Target, the eukaryotic protein translation factor SUI1 homolog: MVDSDIQIPTSFDPFAEAEITDATGSTKEYVHIRIQQRNGRKSLTTVQGLKKELSYDKILKDLKKALCCNGTVVNDKELGKVIQLQGDQRKNVSTFIVQAGIVKKDQIKVHNF

Starting binder, a 124-residue nanobody (VHH): QVQLQESGGGLVQPGSSLRLSCAASGFPFSSFNMHWVRQAPGKGPEWVSSISGGGGTINYATSVKGRFSISRDNPSKTLYLQMNSLRPEDSAVYYCARTTPYFPDYSAEDADYRGQGTQVTVSS

The two are predicted to dock like this:
């Protein structure tokens, strides 16, 4: 097996140019989407790490409408603002925030558990 | 599938006018704030103007205020920049960009650029 073929990501393309500027101009920060079990059966989905400058109240309002779920924004002294959504919304919220242009797909980490 | 395509640039003399267009597709155009940003050779990008999704809020860089006019036509998904009284320092590649409506300001800092730009050259 020839070692050079492992390096051939070039056989393609893609070099999404916006990502190149990312590597130079910013510190990587991730948006973390987690599921949290509560006493009883209902789960919560949490979204941590969105930029502080965003309008969280507007995001929450639109998320609740689009996902047909309850939710709130909590202020944590160390984590900052965290969006909480009723139920397991991990897939739905990650799709929403990418399509809404709030974060890029590669900046999201979806955690199991 | 998100596309932004700029057009309408050209080579003109000082004092002339040009009208730039940006055709948008693949996203809910009327929900996004839109911007014009320009980049001259060897320089970083310079913000020019912004317009909110509904068109109700418009801002200009001081260097173009009074000479340039931004507008949008949401049914046709098109952004415009009317440039009057062009000067040699306006020569640049002009790009349109979008930002999520969830940022409360009109900065192009987090703007999403998808087009190739359109060249404007102002020379005597």
């Amino acid at each position: 097996m020839v070692d050079s073929d492992i390096q051939i990501p070039t056989s393609f393309d893609p070099f999404a140019e916006a990502e190149i500027t990312d590597a130079t101009g910013s510190t990587k920060e991730y948006v973390h989407i987690r599921i949290q079990q509560r006493n009883g059966r209902k789960s919560l989905t949490t979204v941590q790490g969105l930029k502080k400058e965003l309008s969280y109240d507007k995001i929450l309002k639109d998320l609740k409408k689009a996902l047909c779920c309850n939710g709130t924004v909590v202020n944590d002294k160390e984590l900052g603002k965290v969006i909480q959504l009723q139920g397991d919304q991990r897939k739905n919220v990650s799709t929403f925030i990418v399509q809404a242009g709030i974060v890029k797909k590669d900046q999201i980490k979806v955690h199991n558990f | 599938q998100v596309q932004l395509q700029e057009s309408g640039g050209g080579l003109v003399q000082p004092g002339s006018s040009l009208r730039l267009s940006c055709a948008a597709s693949g996203f809910p155009f009327s929900s996004f704030n839109m911007h014009w940003v320009r980049q001259a050779p060897g320089k970083g990008p310079e913000w020019v103007s912004s317009i909110s999704g509904g068109g109700g809020t418009i801002n200009y860089a001081t260097s173009v205020k009074g000479r340039f006019s931004i507008s949008r036509d949401n049914p046709s998904k098109t952004l415009y920049l009317q440039m009057n009284s062009l000067r040699p320092e306006d020569s640049a590649v002009y790009y349109c960009a979008r930002t999520t409506p969830y940022f409360p300001d009109y900065s192009a800092e987090d703007a999403d650029y998808r087009g190739q730009g359109t060249q404007v050259t102002v020379s005597s």

Numbering is sequential along each chain, not by an antibody scheme. The target site combined helical residues (Lys58, Ile59, Asp62, Ala100) with loop residues (Lys51, Glu53, Leu54, Ser55, Gly101, Ile102), mixing charged and nonpolar surface. The nanobody met it with Phe32 from CDR1 and with Thr100, Tyr102, Phe103 and Asp110 from CDR3. All changes were made in the binder, each trial starting from the best version so far, the working design. However plausible, these structures and binding effects were computed, not measured.

## Trial 1

Pro101Gln, Tyr102Leu and Asp110Lys were made together. Pro101 had grazed target Lys58 and Ala100, and Asp110 had formed a salt bridge with target Lys51. Tyr102 had packed against target Lys58, Ile59, Asp62, Ala100 and Ile102, hydrogen-bonding to Asp62 and, backbone to backbone, to Ser55.

The variant was predicted to bind far worse and was dropped. No reliable pose emerged. Losing the ring, freeing the backbone at the proline or facing one lysine with another could each have contributed.

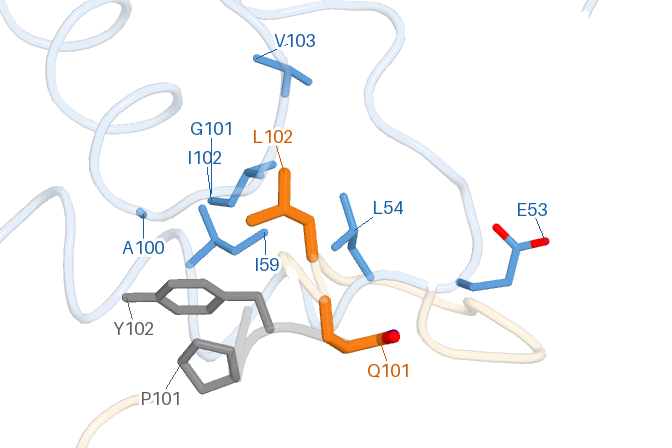
Tyr102Leu and Pro101Gln laid onto the earlier pose, with old side chains gray, new ones orange and target residues, including Leu54, Ile59 and Ile102, blue. Each close-up shows one of several predicted models, with close polar atoms joined by dashes; the discussion ignores those that don't recur across predictions.

## Trial 2

The changes were Phe32Trp, Phe103Tyr and Asp110Glu. On the target, Phe32 had touched Ala100, Phe103 had lain against Lys51, Glu53 and Leu54, and Asp110 had paired with Lys51.

The predicted effect was neutral, and the working design stayed. Trp32 added target Gly101, Tyr103 lost target Glu53, and Glu110 kept the salt bridge. Preserving aromatic character and charge probably explained the tolerance.

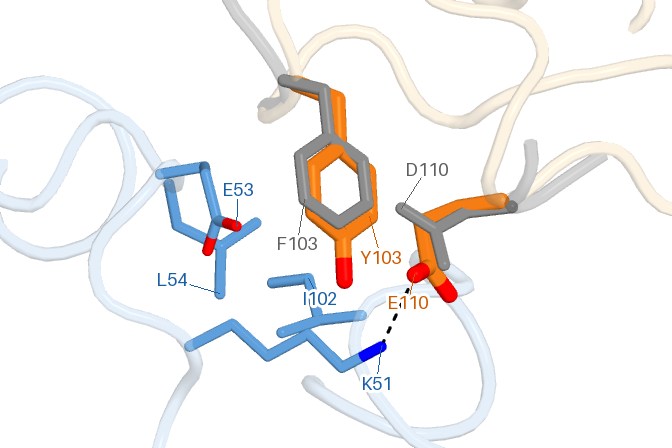
Phe103Tyr and Asp110Glu beside target Lys51, Glu53, Leu54 and Ile102.

## Trial 3

Phe103Tyr was combined with Tyr106Pro and Ala108Ile. Of the old residues, only Phe103 had steady target contacts, with Lys51, Glu53 and Leu54.

This variant was superior by the score and became the working design. In a shifted pose, Tyr103 rested on target Glu53 and Leu54, Ile108 reached target Ile8, and Pro106 made no lasting contact. Extra nonpolar packing or a stiffer CDR3 may have helped, but no single change could be credited.

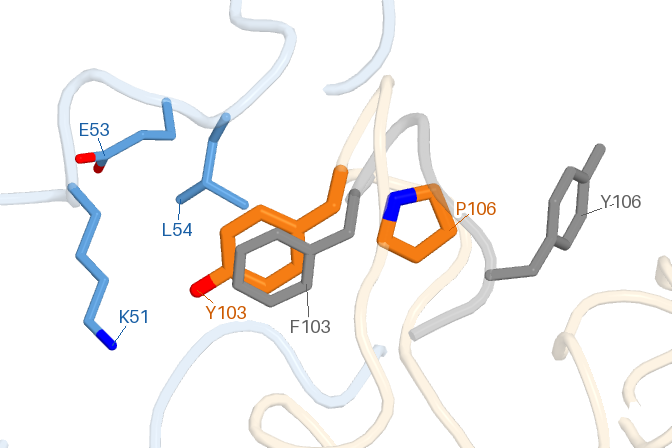
Phe103Tyr and Tyr106Pro with target Lys51, Glu53 and Leu54, the old binder laid onto the new pose.

## Trial 4

Next came Thr100Leu, Pro104Val and Ser107Phe. Thr100 had hydrogen-bonded to the backbone of target Ala100 and touched Gly101. Pro104 had brushed target Glu53, Leu54 and Ser55, while Ser107 had no steady partner.

The set was expected to hurt greatly and was discarded. The complex could not be modelled with confidence. Leucine lacks threonine's hydroxyl, so a lost hydrogen bond was one possible cause, though the other changes might have distorted the loop.

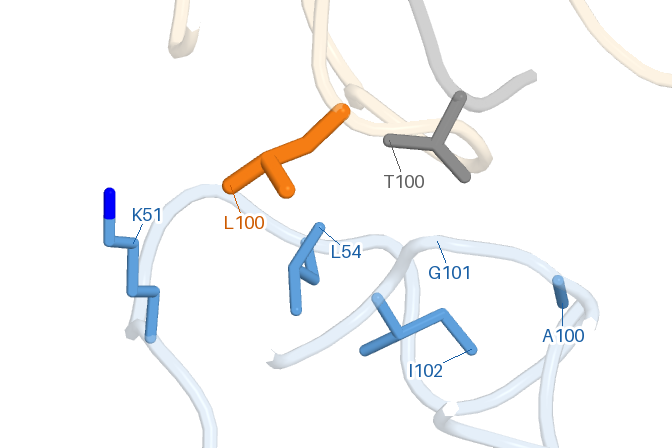
Thr100Leu near target Ala100, Gly101 and Ile102.

## Trial 5

Tyr102Val was tested alone. The tyrosine had sat among target Lys58, Ile59, Ala100 and Ile102, with hydrogen bonds to Ser55 and Asp62.

The predicted effect was strongly negative, so tyrosine stayed. There was no dependable pose. Short, branched valine probably could neither fill the ring's space nor replace its polar contact.

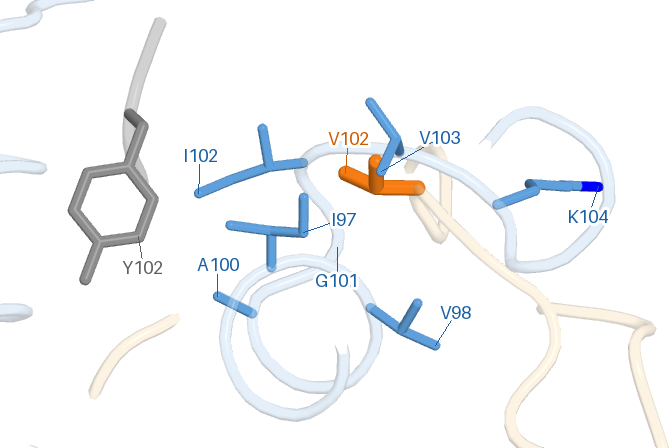
Tyr102Val laid onto the earlier pose, near target Ala100, Gly101 and Ile102.

## Trial 6

This trial joined Phe32Leu, Asn59Trp and Tyr103Thr. Phe32 had covered target Ala100 and Gly101, and Tyr103 target Glu53 and Leu54. Binder Asn59 had no consistent contact.

The variant was far inferior by the score and was set aside. It could not be placed reliably on the target. Removing two interface rings was a plausible cause, although the bulky new tryptophan could not be excluded.

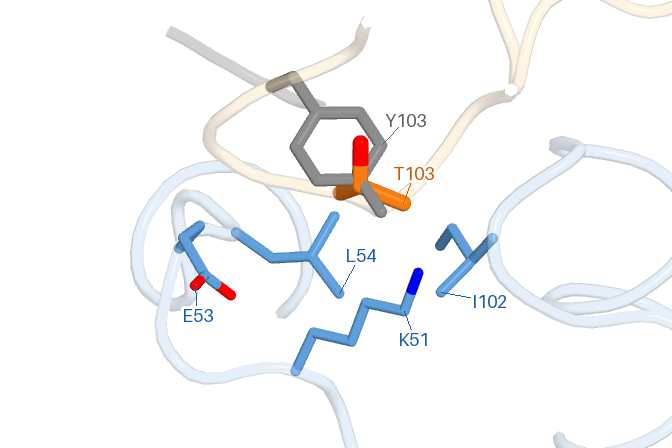
Tyr103Thr laid onto the earlier pose, beside target Lys51, Glu53 and Leu54.

## Trial 7

Asn59Ser altered a CDR2 residue that had no steady hold on the target.

Predicted binding was about the same, and the change was not kept. The pose shifted, but Ser59 found no partner either. Exchanging small polar residues outside the interface apparently mattered little.

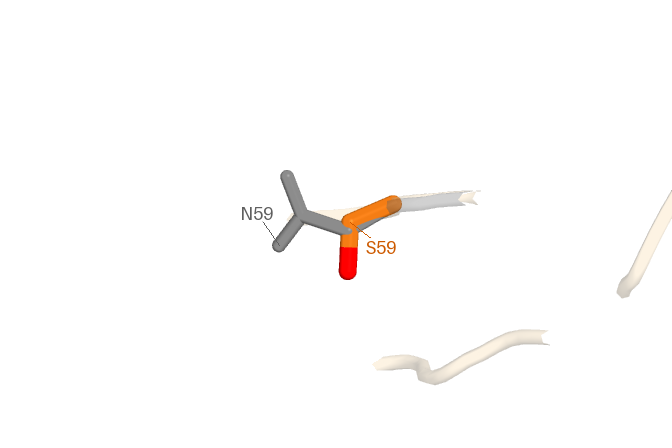
Asn59Ser, the old binder laid onto the new pose, with no target residue close enough to draw.

## Trial 8

Asp112Leu replaced a CDR3 residue in light contact with target Gly101 and Lys104.

The variant was predicted to bind much worse, and aspartate was retained. No trustworthy pose was found. Such faint contacts did not explain the loss; perhaps the acid complemented target Lys104 or supported the shape of CDR3.

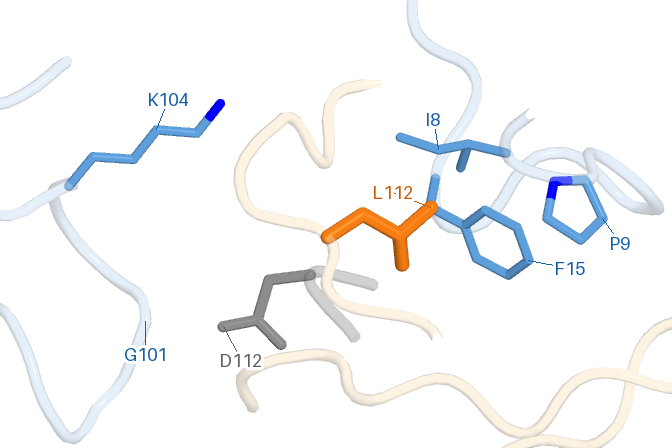
Asp112Leu with target Phe15, Gly101 and Lys104.

## Trial 9

Tyr102His exchanged the ring that had lain against target Ile59 and Ile102 and hydrogen-bonded to Asp62.

This was expected to hurt severely and was not adopted. The binding pose was uncertain. Histidine is aromatic and can hydrogen-bond, but it is shorter and more polar, so it probably could not span the nonpolar patch and reach the acid.

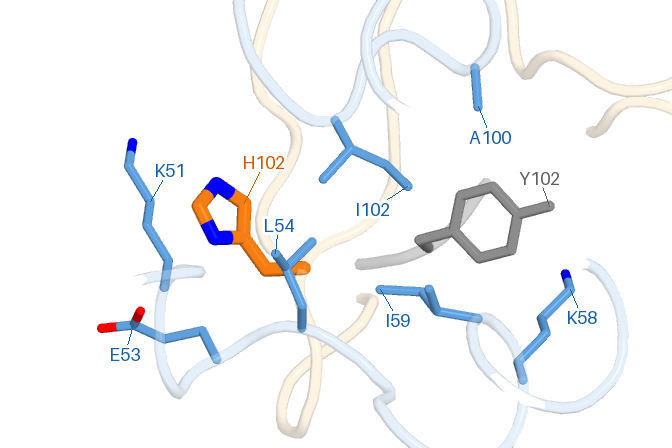
Tyr102His laid onto the earlier pose, among target Lys58, Ile59, Ala100 and Ile102.

## Trial 10

Ala97Gly accompanied Tyr102Arg. Binder Ala97 had no regular target contact, whereas Tyr102 had its packing and its bonds to target Ser55 and Asp62.

By the score the pair was far inferior, and neither was kept. No convincing complex resulted. Arginine might in principle pair with target Asp62, but its flexible, charged chain probably replaced the ring poorly beside target Lys58. Glycine may also have loosened the base of CDR3.

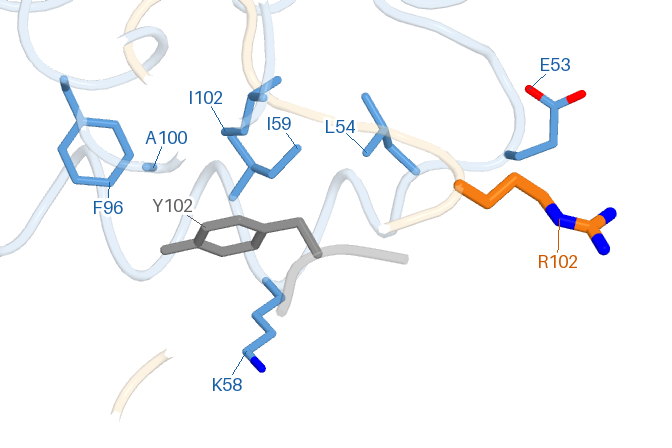
Tyr102Arg laid onto the earlier pose, near target Lys58, Ile59 and Phe96.

## Trial 11

Glu109Ser and Ala111Met were made in CDR3. Glu109 had just reached target Gln7, and Ala111 had no stable contact.

The predicted effect was positive, and both entered the working design. The pose moved: Ser109 had no steady partner, Met111 grazed target Phe15, and the unchanged binder Tyr113 now packed against target Lys104. The gain may have come from resettling the loop, with neither change isolated as the cause.

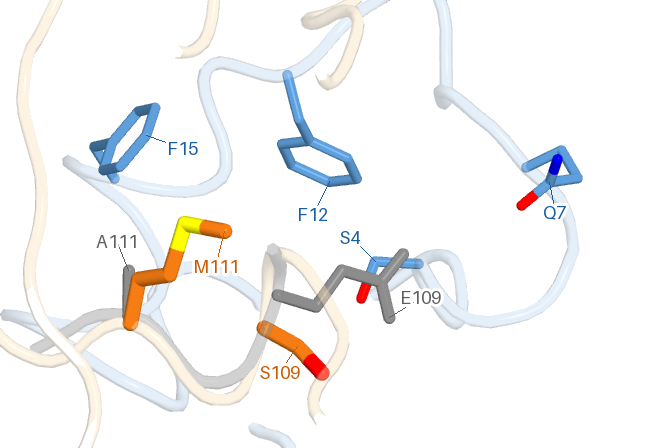
Glu109Ser and Ala111Met with target Ser4, Gln7, Phe12 and Phe15.

## Trial 12

Phe32Thr replaced the CDR1 ring that had rested on target Ala100 and Gly101.

Much worse binding was predicted, so phenylalanine remained. The variant gave no reliable pose. Alanine and glycine leave backbone accessible to a broad ring, and small, polar threonine probably could not cover that surface.

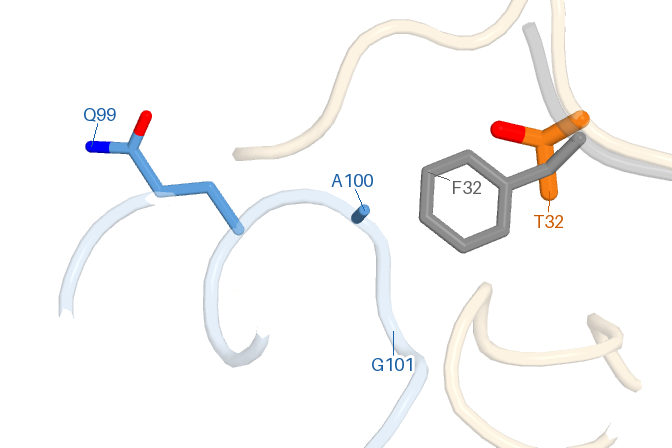
Phe32Thr laid onto the earlier pose, beside target Gln99, Ala100 and Gly101.

## Trial 13

Phe32Met was paired with Asp112Gln. Phe32 had covered target Ala100 and Gly101, and the backbone of Asp112 by now hydrogen-bonded to target Lys104.

The variant was inferior by the score and was dropped. In an altered pose, Met32 touched only target Ala100, while Gln112 bonded to the backbone of target Ile102 and packed against Lys104. These contacts apparently did not offset losing the ring, the charge or both.

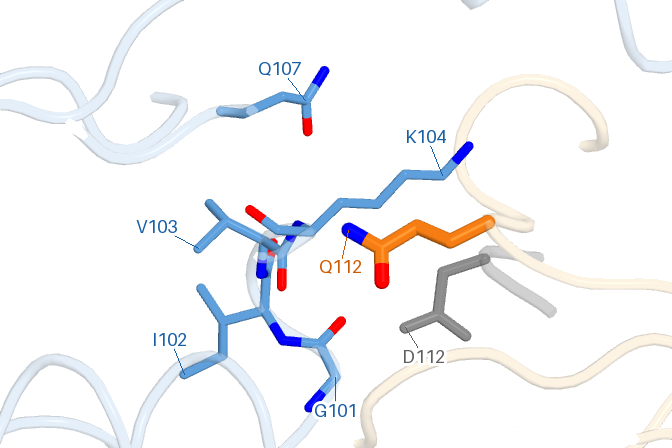
Asp112Gln near target Gly101, Ile102 and Lys104.

## Trial 14

Pro28Thr changed a CDR1 residue that had only skimmed target Gln99.

The variant was predicted to bind better and became the working design. The pose shifted, and Thr28 made no steady target contact. Contacts did not explain the gain, though releasing proline's backbone constraint may have let CDR1 settle more favorably.

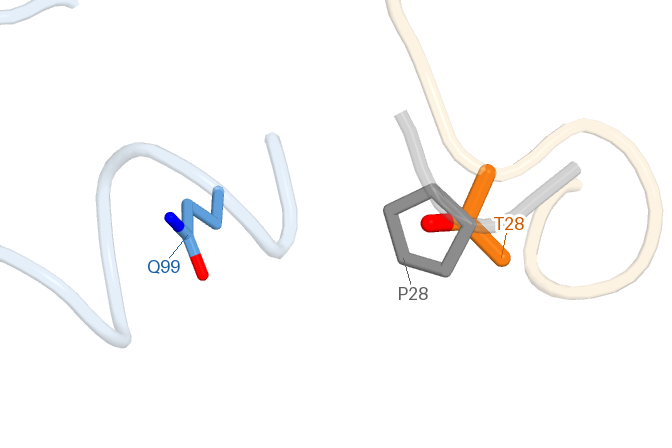
Pro28Thr beside target Gln99.

## Trial 15

Ile108Ala restored the starting residue. By this stage Ile108 no longer touched the target consistently.

The predicted effect was large and negative, so isoleucine stayed. Ala108 also lacked a steady contact, and the pose moved so that binder Met111 packed against target Phe12 and Pro14. The contacts did not account for the loss; isoleucine may have supported the fold of CDR3.

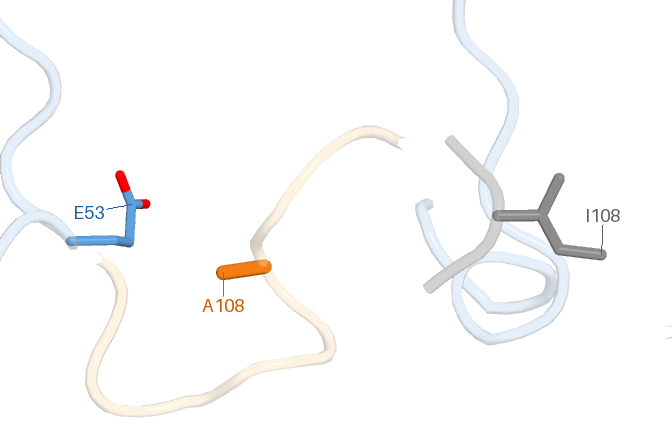
Ile108Ala with target Glu53, the old binder laid onto the new pose.

## Trial 16

Pro101Trp replaced a residue whose backbone had hydrogen-bonded to target Lys58.

The change was expected to hurt badly and was rejected. No pose could be assigned confidently. Proline probably helped position the neighboring binder Tyr102, and tryptophan may also have been too bulky.

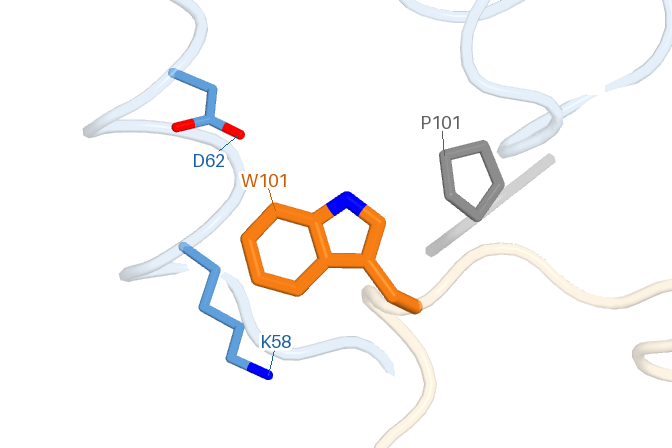
Pro101Trp beside target Lys58 and Asp62.

## Trial 17

Tyr102Phe removed only the hydroxyl from the residue that had packed among target Lys58, Ile59, Ala100 and Ile102 and bonded to Ser55 and Asp62.

The variant was predicted to bind far worse, leaving the working design as it was. No dependable complex emerged. Since the ring remained, the likeliest cause was loss of the hydroxyl's hydrogen bond to target Asp62.

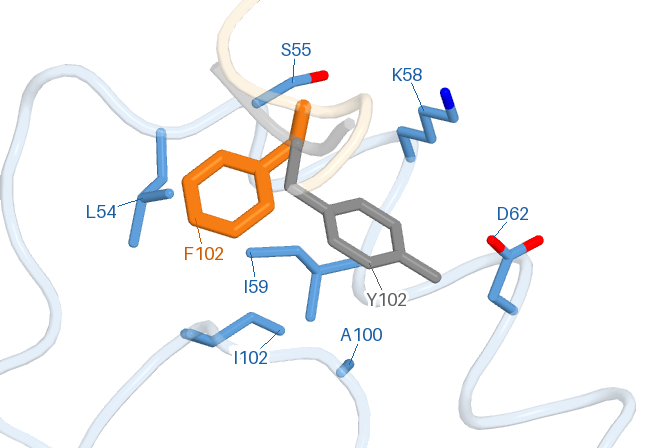
Tyr102Phe laid onto the earlier pose, among target Ser55, Lys58, Ile59 and Asp62.

## Trial 18

Pro104Lys and Met111Phe were made together. Pro104 had lightly touched target Glu53, Leu54 and Ser55, and Met111 had brushed target Phe15.

The predicted effect was negative, and neither was carried forward. In a shifted pose, binder Lys104 bonded to the backbones of target Lys52 and Glu53 and packed along Glu53, Leu54 and Ser55. Phe111 grazed target Ala18, while target Lys51 gained a hydrogen bond from binder Tyr103 and a salt bridge with binder Asp110. The added contacts did not explain the decline; lost proline rigidity may have outweighed them.

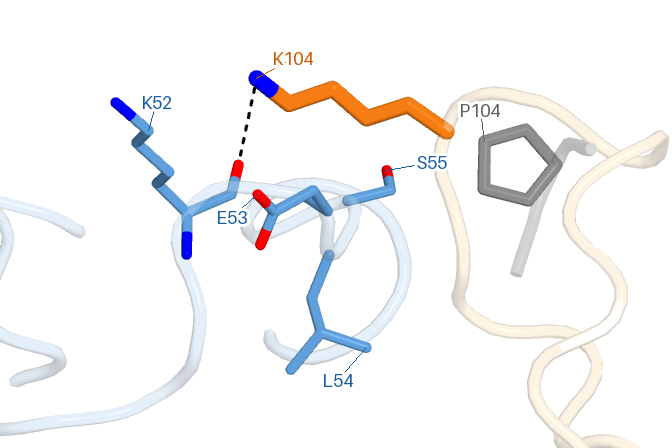
Pro104Lys along target Lys52, Glu53, Leu54 and Ser55.

## The resulting design

The best design overall came from trial 14: QVQLQESGGGLVQPGSSLRLSCAASGFTFSSFNMHWVRQAPGKGPEWVSSISGGGGTINYATSVKGRFSISRDNPSKTLYLQMNSLRPEDSAVYYCARTTPYYPDPSISDMDYRGQGTQVTVSS

It carried Pro28Thr, Phe103Tyr, Tyr106Pro, Ala108Ile, Glu109Ser and Ala111Met. It was predicted to bind far better than the start, with a confidently modelled interface.

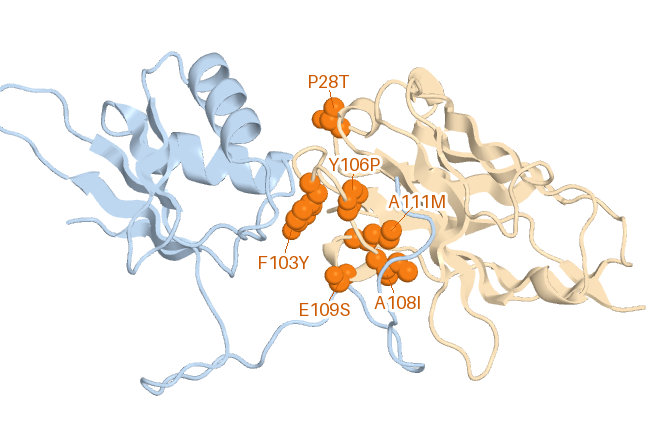
The whole final complex, target pale blue and binder pale orange, with side chains that differ from the start as orange spheres.

## What this target wants

The predictions most clearly favored tyrosine at binder position 102. Its ring lay among target Lys58, Ile59, Ala100 and Ile102, its hydroxyl apparently reached Asp62, and its backbone paired with Ser55. Valine, histidine and even phenylalanine were each far inferior by the score.

Around that anchor, they favored an aromatic residue at binder position 32 over target Ala100 and Gly101, and proline at binder position 101, its backbone bonded to target Lys58. Binder Thr100 bonded to the backbone of target Ala100, and an aromatic ring at binder position 103 covered target Glu53 and Leu54, although neither position was tested alone. Binder Tyr113 on target Lys104 and framework Arg114 on target Phe15 completed the interface.

Residues with little direct contact also counted, perhaps through loop shape: in the binder, the predictions preferred threonine to proline at 28, isoleucine to alanine at 108, and aspartate to leucine at 112. They argued against removing interface rings, against replacing the binder's Thr100, Pro101 and Tyr102 core, and against treating extra contacts alone as evidence of a better design.